Designing a minibinder for a DUF1259 domain-containing protein from Bacillaceae

Target sequence: MDELYQGYEDFRSKGEPKERKEKSLCHEFASIVHGKGKEQVEKGTCSVDLTRDFHVTIEGKDASSVLVAHLSFGELDNKGNALNLSEVTVLETEVFPFSKALLQQELTVSAIHNHWIYTDPTILYIHVQSVEPPINFAKKMAKAFSALKSFPVSSG

Starting binder: MFVLVIENKKRKTALIYTMDDDGKASSKLVDVDDPDAKKVIAYVADSKDIDDVKDNKIYVLVVDN

In silico complex, binder last:
């Protein structure tokens, strides 16, 4: 596999970009969901912090900071499989369609609950897990995100 | 009241999500053979909002107030 990539690079050595060799797994993982990867090389982990593009209050106070769409992987093994985890804030009306989309991608929904009460609108948190190549997980999550009313955005 | 069940046919487990009228929501993982779980699953399955999705069944019951 690496020979195909290097062969492509040799073909492109006629003035094309050199940085294609430095694309990390974490960078590729994050780019699939349009986020920025946070890599801890020493631990072999990657995380991506996205958020939901809507407003929420808790007891009348702005609480948009509690909106998350977090993805991570770790425990990458020599077969290319990792422990993949995600936590996504959803609207009440999104619970069913997002859960169905996750199942269609053969992902495991591990929990659905609220963290906060007296929120407006009602929000819940869906947790997702898998053991598979991280790139597969990122692609599956990106497809499932299309079932949300808005695709998660990069938190700035 | 809202109830959603995700039954994993391969693992023989179900994740049962409930939302009460106060907006309190939780889920728990149960064995489908647990007698109490069987009652909840049967009740929600009678609602006929059931989809088979790969190795899972997803059930939805909405109880109007």
């Amino acid at each position: 596999m690496d020979e195909l990539y290097q062969g492509y690079e040799d073909f492109r050595s006629k003035g094309e970009p050199k940085e294609r060799k430095e694309k990390s797994l974490c960078h590729e993982f994050a780019s699939i969901v349009h986020g920025k990867g946070k890599e801890q090389v020493e631990k072999g982990t990657c995380s991506v912090d996205l958020t939901r593009d809507f407003h929420v209050t808790i007891e009348g106070k702005d609480a948009s900071s509690v909106l998350v769409a977090h993805l991570s992987f770790g425990e990458l093994d020599n077969k290319g499989n990792a422990l993949n985890l995600s936590e996504v804030t959803v609207l009440e009306t999104e619970v069913f369609p997002f859960s169905k989309a996750l199942l269609q991608q053969e992902l495991t929904v591990s929990a659905i609950h609220n963290h906060w009460i007296y929120t407006d609108p009602t929000i819940l948190y869906i947790h997702v897990q898998s053991v598979e190549p991280p790139i597969n997980f990122a692609k599956k999550m990106a497809k499932a995100f299309s079932a949300l009313k808005s695709f998660p955005v990069s938190s700035g | 009241m809202f109830v959603l069940v995700i039954e994993n046919k391969k693992r023989k487990t179900a994740l049962i999500y409930t939302m009460d009228d106060d907006g309190k929501a939780s889920s728990k993982l149960v064995d489908v053979d647990d007698p109490d779980a069987k009652k909840v699953i049967a009740y929600v399955a009678d609602s006929k909002d059931i989809d088979d999705v790969k190795d899972n069944k997803i059930y939805v019951l909405v109880v109007d107030n």

All structures and outcomes here come from computational predictions of the binding interface, not from measurements.

1. What is the verdict on I6V? Result: Strongly detrimental to predicted binding. I6, on the binder's first strand, packs against the target's L103 and V109. With valine, the complex cannot be modelled with confidence. Valine is still hydrophobic but one carbon shorter, which suggests that this patch needs isoleucine's reach. The starting design remains the parent, the best design so far, on which each mutant is built.

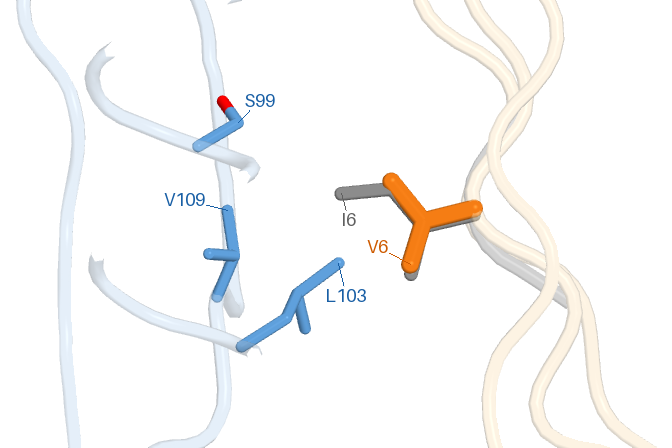
I6V near target S99, L103 and V109, with the old side chain in gray, the new one in orange and target residues in blue. Only one of the repeated predictions is pictured each time, with dashes for its possible hydrogen bonds; the text counts only contacts that most of the models share.

2. How does the L15W substitution alter the interaction with the target? Result: The predicted interaction is greatly diminished. L15, on the binder's second strand, rests against target strand residues V109 and S110, whereas the mutant finds no reliable binding position. Tryptophan's broad, rigid ring may be too bulky to fit between the two proteins.

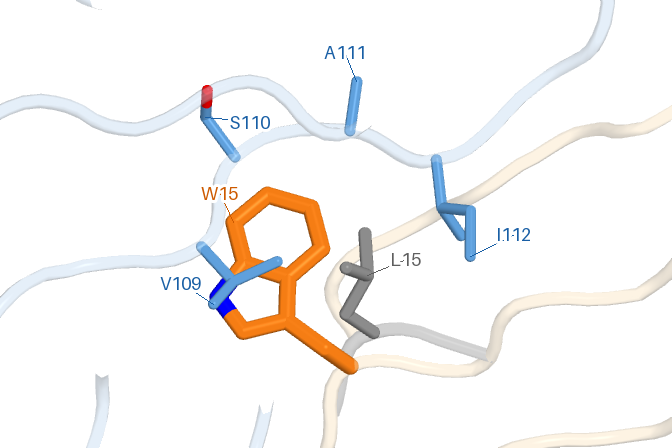
L15W beside target V109, S110, A111 and I112.

3. Would dropping A25I from the panel mean missing a better binder? Result: No, predicted binding declines sharply. A25, on the binder's third strand, hydrogen-bonds through its backbone to target N114. Isoleucine has the same backbone groups, yet the docking becomes uncertain. Its branched side chain probably obstructs the close approach those bonds require.

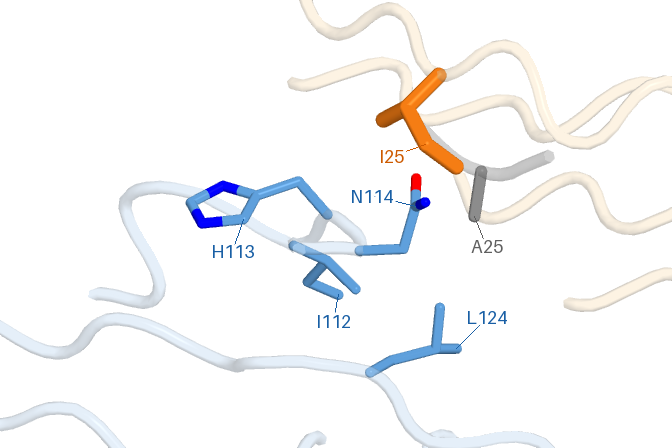
A25I with target I112, H113, N114 and L124.

4. Is binding preserved in the S26D mutant? Result: Preserved and greatly improved, in the prediction. On the binder's third strand, serine and aspartate alike only graze target I112 and H113. Elsewhere, binder F2 gains packing against target E92 and V95, while binder Y17 loses V95 and binder M19 loses E92 and L124. The local contacts do not explain the gain. S26D is carried forward in the new parent.

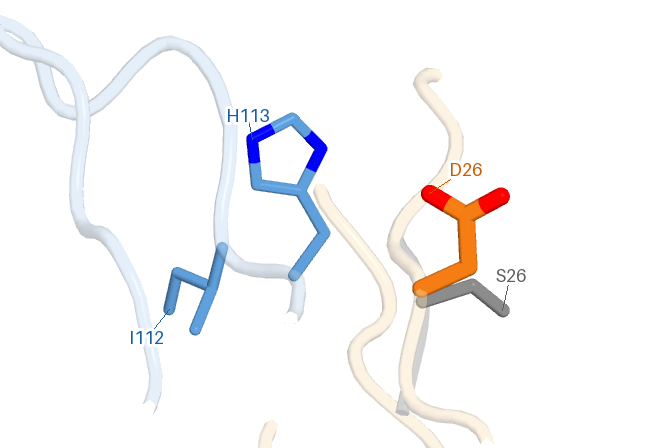
S26D next to target I112 and H113.

5. Is binding worse or better with L15Q, M19A, S27T and K54F together? Result: Predicted to be much worse. In the parent, L15 packs against target V109 and S110, M19 makes only glancing contact, and loop residue K54 leans on target E106. S27, on the third strand, hydrogen-bonds to the backbone of target I112. The mutant gives no trustworthy complex. Polar glutamine may suit V109 poorly, and threonine may crowd the paired strands, but no single substitution can be blamed.

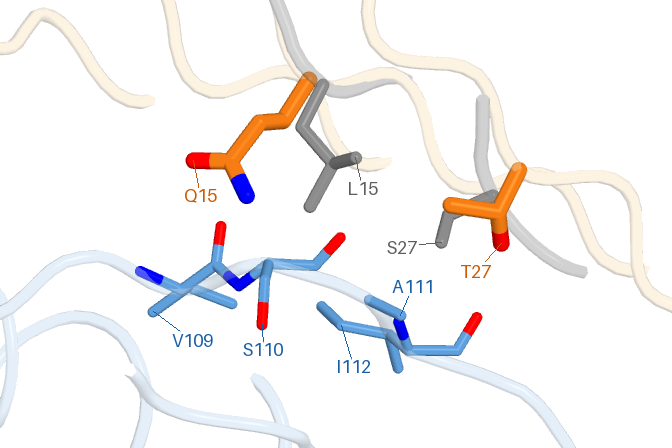
L15Q and S27T, laid onto the earlier design's pose, near target V109, S110, A111 and I112.

6. Does combining L4F, I6F, D51N and I58Q help, hurt or make no difference? Result: It hurts predicted binding badly. Binder L4, I6 and I58 together cover the target's hydrophobic F96, L103 and V109, and binder D51 forms a salt bridge with target K100. No dependable arrangement emerges for the mutant. Bulkier rings on the first strand, a lost charge on the fourth and a polar group on the fifth could each contribute.

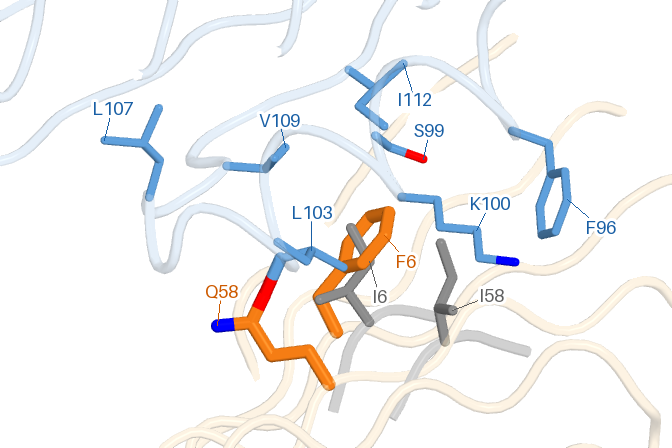
I6F and I58Q among target residues including F96, L103 and V109.

7. What is the verdict on D26Y? Result: Strongly detrimental in the prediction. Like aspartate, tyrosine only brushes target I112 and H113. Binder Y17 regains target V95, and binder F2 loses target E92. Aspartate outperforms both serine and tyrosine here, so its negative charge may matter, although the contacts do not show how.

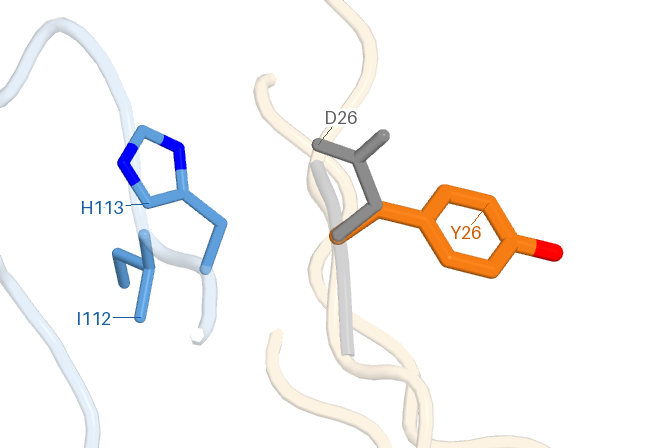
D26Y alongside target I112 and H113.

8. How does V53N alter the interaction? Result: The modelled interaction is greatly diminished. V53, on the binder's fourth strand, nestles against K100, L103 and Q104 of the target helix, while asparagine keeps no stable contact. Binder K54 also loses target E106, and binder D55 ends up near that like charge. A polar amide appears to be a poor replacement for valine's compact, nonpolar surface.

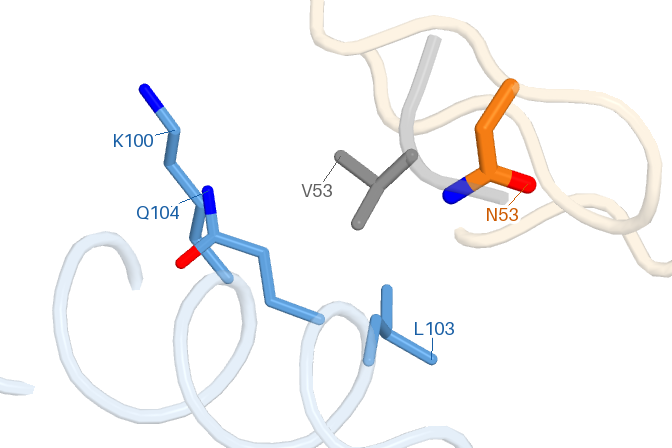
V53N near target K100, L103 and Q104.

9. Would skipping the mutant with I6E, Y17R, D26E and S27N mean missing a better binder? Result: No, computed binding falls steeply. In the parent, I6 covers target L103 and V109, and second-strand Y17 covers target I112 and L124. S27 bonds to the I112 backbone, which D26 hardly meets. The mutant cannot be placed confidently. Charges facing hydrophobic surfaces are a likely cause, though the substitutions are not separated.

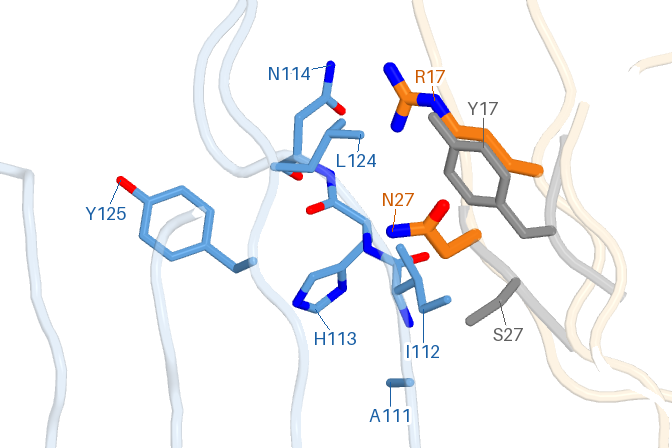
S27N and Y17R, laid onto the earlier design's pose, near target A111, I112, H113 and L124.

10. Is binding preserved with K54V? Result: No, it is predicted to be reduced. Both lysine and valine pack against target E106 from this binder loop. Binder F2 loses target E92 and V95, while binder M19 regains E92 and L124. Lysine's positive charge may suit the acidic E106, even though no salt bridge is modelled.

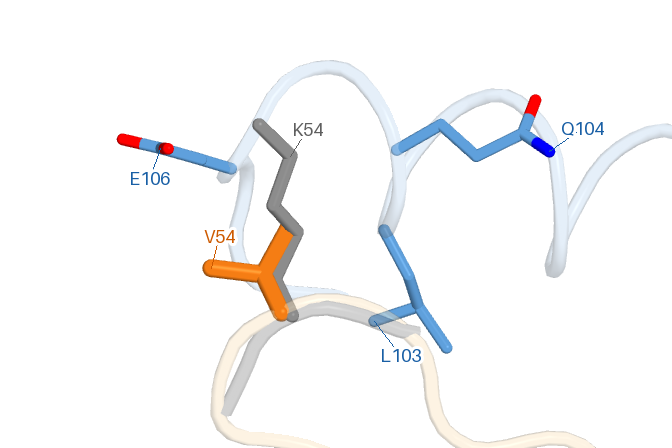
K54V with target L103, Q104 and E106.

11. Is binding worse or better with Y17D? Result: Much worse, by prediction. The ring of binder Y17 lies against target I112 and L124, and with aspartate the complex becomes uncertain. A short, charged side chain probably leaves these hydrophobic residues poorly covered, and is costly to shield from water.

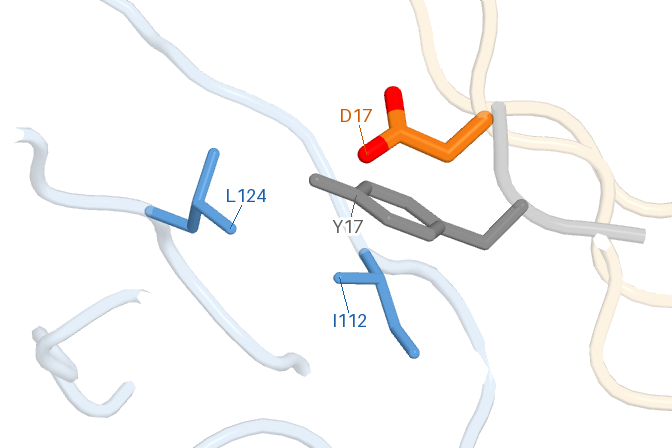
Y17D, laid onto the earlier design's pose, near target I112 and L124.

12. Does V53P help, hurt or make no difference? Result: It hurts modelled binding greatly. Proline keeps none of valine's steady packing against target K100, L103 and Q104. The binder also loses the D51 salt bridge, K54's contact with target E106 and N56's with target L103. Proline lacks a backbone NH and may distort the strand. As with asparagine, losing hold of the helix accompanies a large decline.

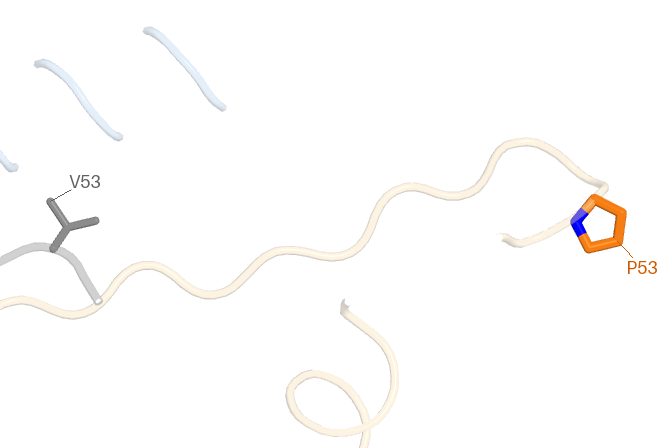
V53P, with the old binder laid onto the new pose and no target residue close enough to be drawn.

13. What is the verdict on Y17F, K24R, A25G and L29Y together? Result: Beneficial to predicted binding. F17 keeps target I112 and L124 and adds V95, consistent with a hydrophobic site that has no need for tyrosine's hydroxyl. On the third strand, R24 remains peripheral, as lysine was, and G25 retains the backbone bonds to target N114. Where L29 had no lasting contact, Y29 hydrogen-bonds to the target's V109 backbone and packs against S110. Binder M19 also regains target E92 and L124. The credit belongs to the set, and all four pass into the new parent.

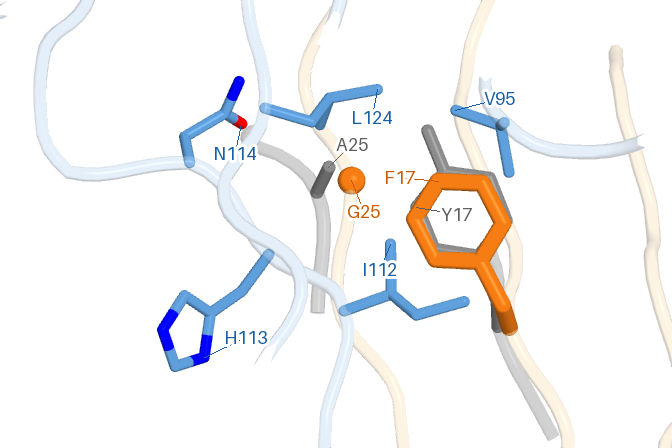
Y17F and A25G with target V95, I112, N114 and L124.

14. How do L4E, S27D, D51L and N56M jointly alter the interaction? Result: It is predicted to be greatly diminished. E4 keeps target F96 and gains a hydrogen bond to S99, but gives up leucine's contact with V95. D27 loses serine's backbone-to-backbone bond with target I112. L51 touches target K100 without a salt bridge, and M56 keeps asparagine's contact with target L103. Backbone bonds involving binder G23 and Y29 also disappear. Looser strand pairing may contribute, but the cause is not isolated.

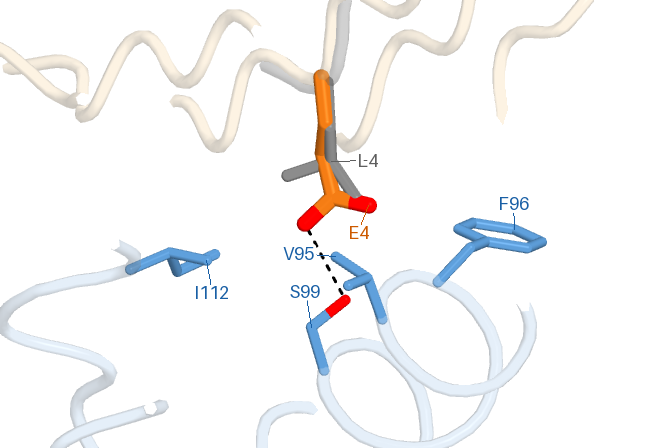
L4E near target V95, F96, S99 and I112.

15. Would leaving out the mutant with L15I, G23S, R24Y and S27A mean missing a better binder? Result: No, predicted binding drops sharply. I15 trades leucine's packing against target V109 and I112 for S110. A27 keeps the backbone pairing with I112 but lacks serine's side-chain hydrogen bond. S23 keeps glycine's bond to target N114 and adds one to T122, while Y24, like arginine, only skims N114. The losses may outweigh the new bond, though their separate effects are unknown.

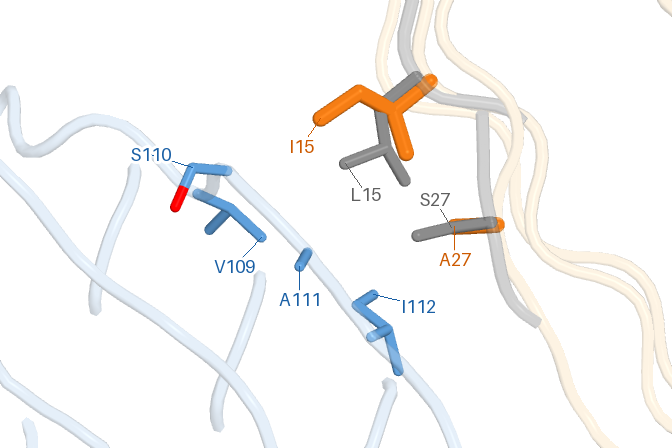
L15I and S27A beside target V109, S110, A111 and I112.

16. Is binding preserved with N56Y? Result: Yes, essentially preserved in the model. On the binder's fifth strand, both asparagine and tyrosine pack against target L103. The ring finds no new partner, suggesting a position with room to spare but little to gain. The parent keeps N56.

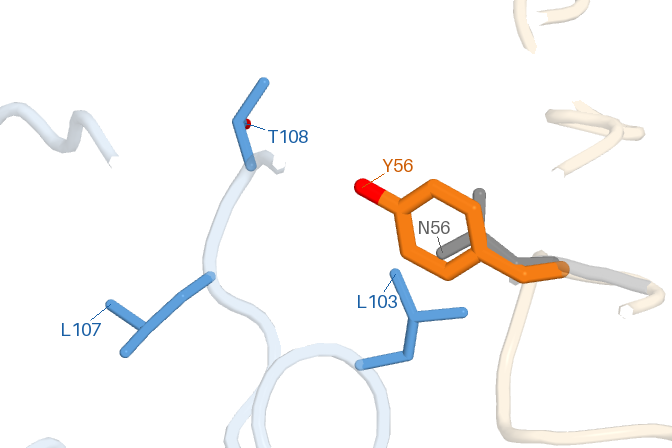
N56Y near target L103, L107 and T108.

17. Is binding worse or better with I50V? Result: Neither, as predicted binding is about the same. Neither side chain at this fourth-strand position makes sustained contact with the target. The trimming that is so costly at I6 is tolerated here, probably because it removes no interface packing. The parent keeps I50.

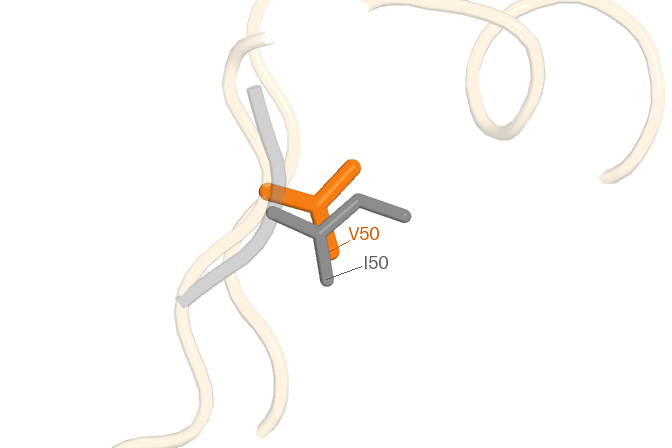
I50V, with no target residue close enough to be drawn.

18. Does L4I help, hurt or make no difference? Result: It hurts predicted binding. Both residues pack against target V95 and F96 from the binder's first strand, although binder V53 loses target K100 in the mutant. Isoleucine branches nearer the backbone and may fit less comfortably, but the contacts leave the reason unclear.

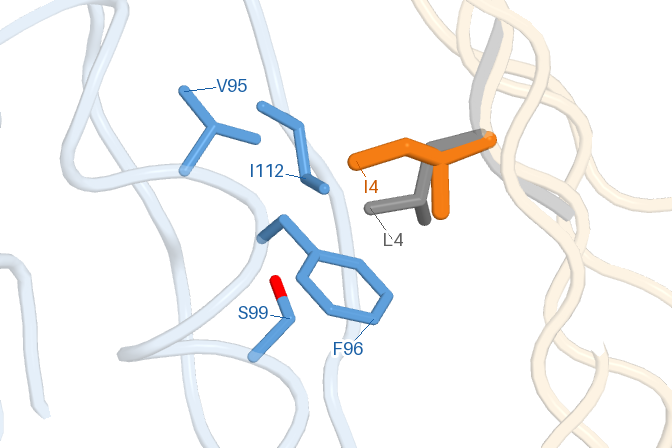
L4I with target V95, F96, S99 and I112.

19. What is the verdict on D51Y? Result: Beneficial, by prediction. The binder gives up aspartate's packing and salt bridge with target K100, along with L4's contact with target V95. Instead, Y51 packs against target F96. Covering that aromatic ring seems to be worth more than the charge pair, which must compete with water. D51Y is carried forward.

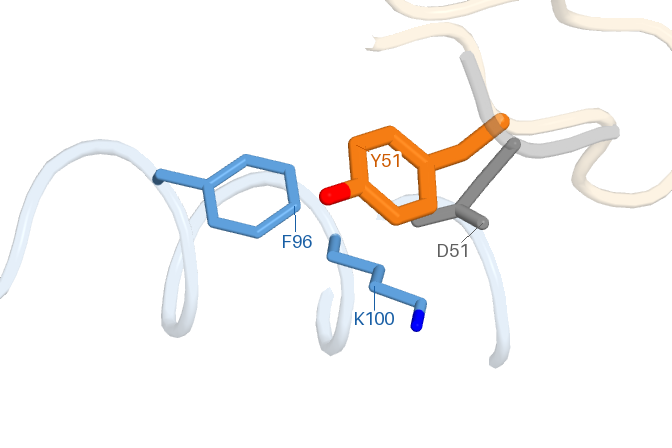
D51Y near target F96 and K100.

The best design overall carries Y17F, K24R, A25G, S26D, L29Y and D51Y. Its interface is modelled with confidence, and it is predicted to bind far better than the starting design.

Final binder: MFVLVIENKKRKTALIFTMDDDGRGDSKYVDVDDPDAKKVIAYVADSKDIYDVKDNKIYVLVVDN

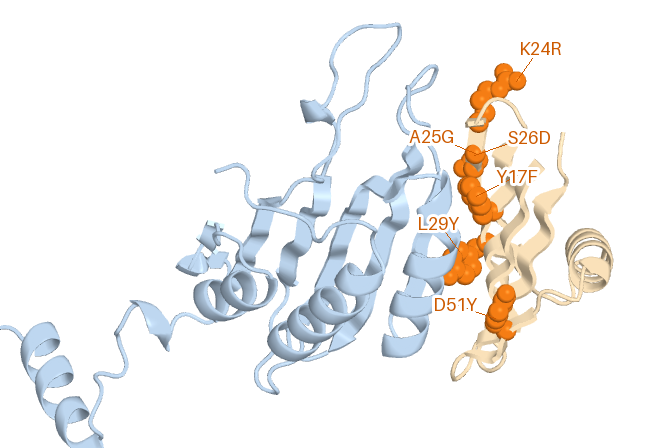
The whole final complex, with the target in pale blue, the binder in pale orange and side chains that differ from the start as orange spheres.

For this target, the predictions favor a binder that covers a hydrophobic surface while pairing with the neighboring strand. Binder L4, Y51, I58 and V60 surround target F96, with leucine preferred to isoleucine at 4 and tyrosine to aspartate at 51. Target L103 and V109 favor isoleucine's reach at binder position 6, and the helix around L103 favors nonpolar valine at 53. Leucine at 15 and an aromatic ring at 17 cover target V109, I112 and L124.

Along the paired strand, the favored design has a small residue at 25 bonding to target N114, serine at 27 bonding to I112, and tyrosine at 29 bonding to V109. Support for the last two comes only from combined substitutions. Aspartate at 26 is strongly favored for reasons the contacts leave open, and lysine at 54 is preferred to valine beside target E106. Positions 50 and 56 tolerate the replacements tried.

The predictions argue against shortening binder I6, adding bulk at 15 or 25, placing a charge at 17, or putting asparagine or proline at 53.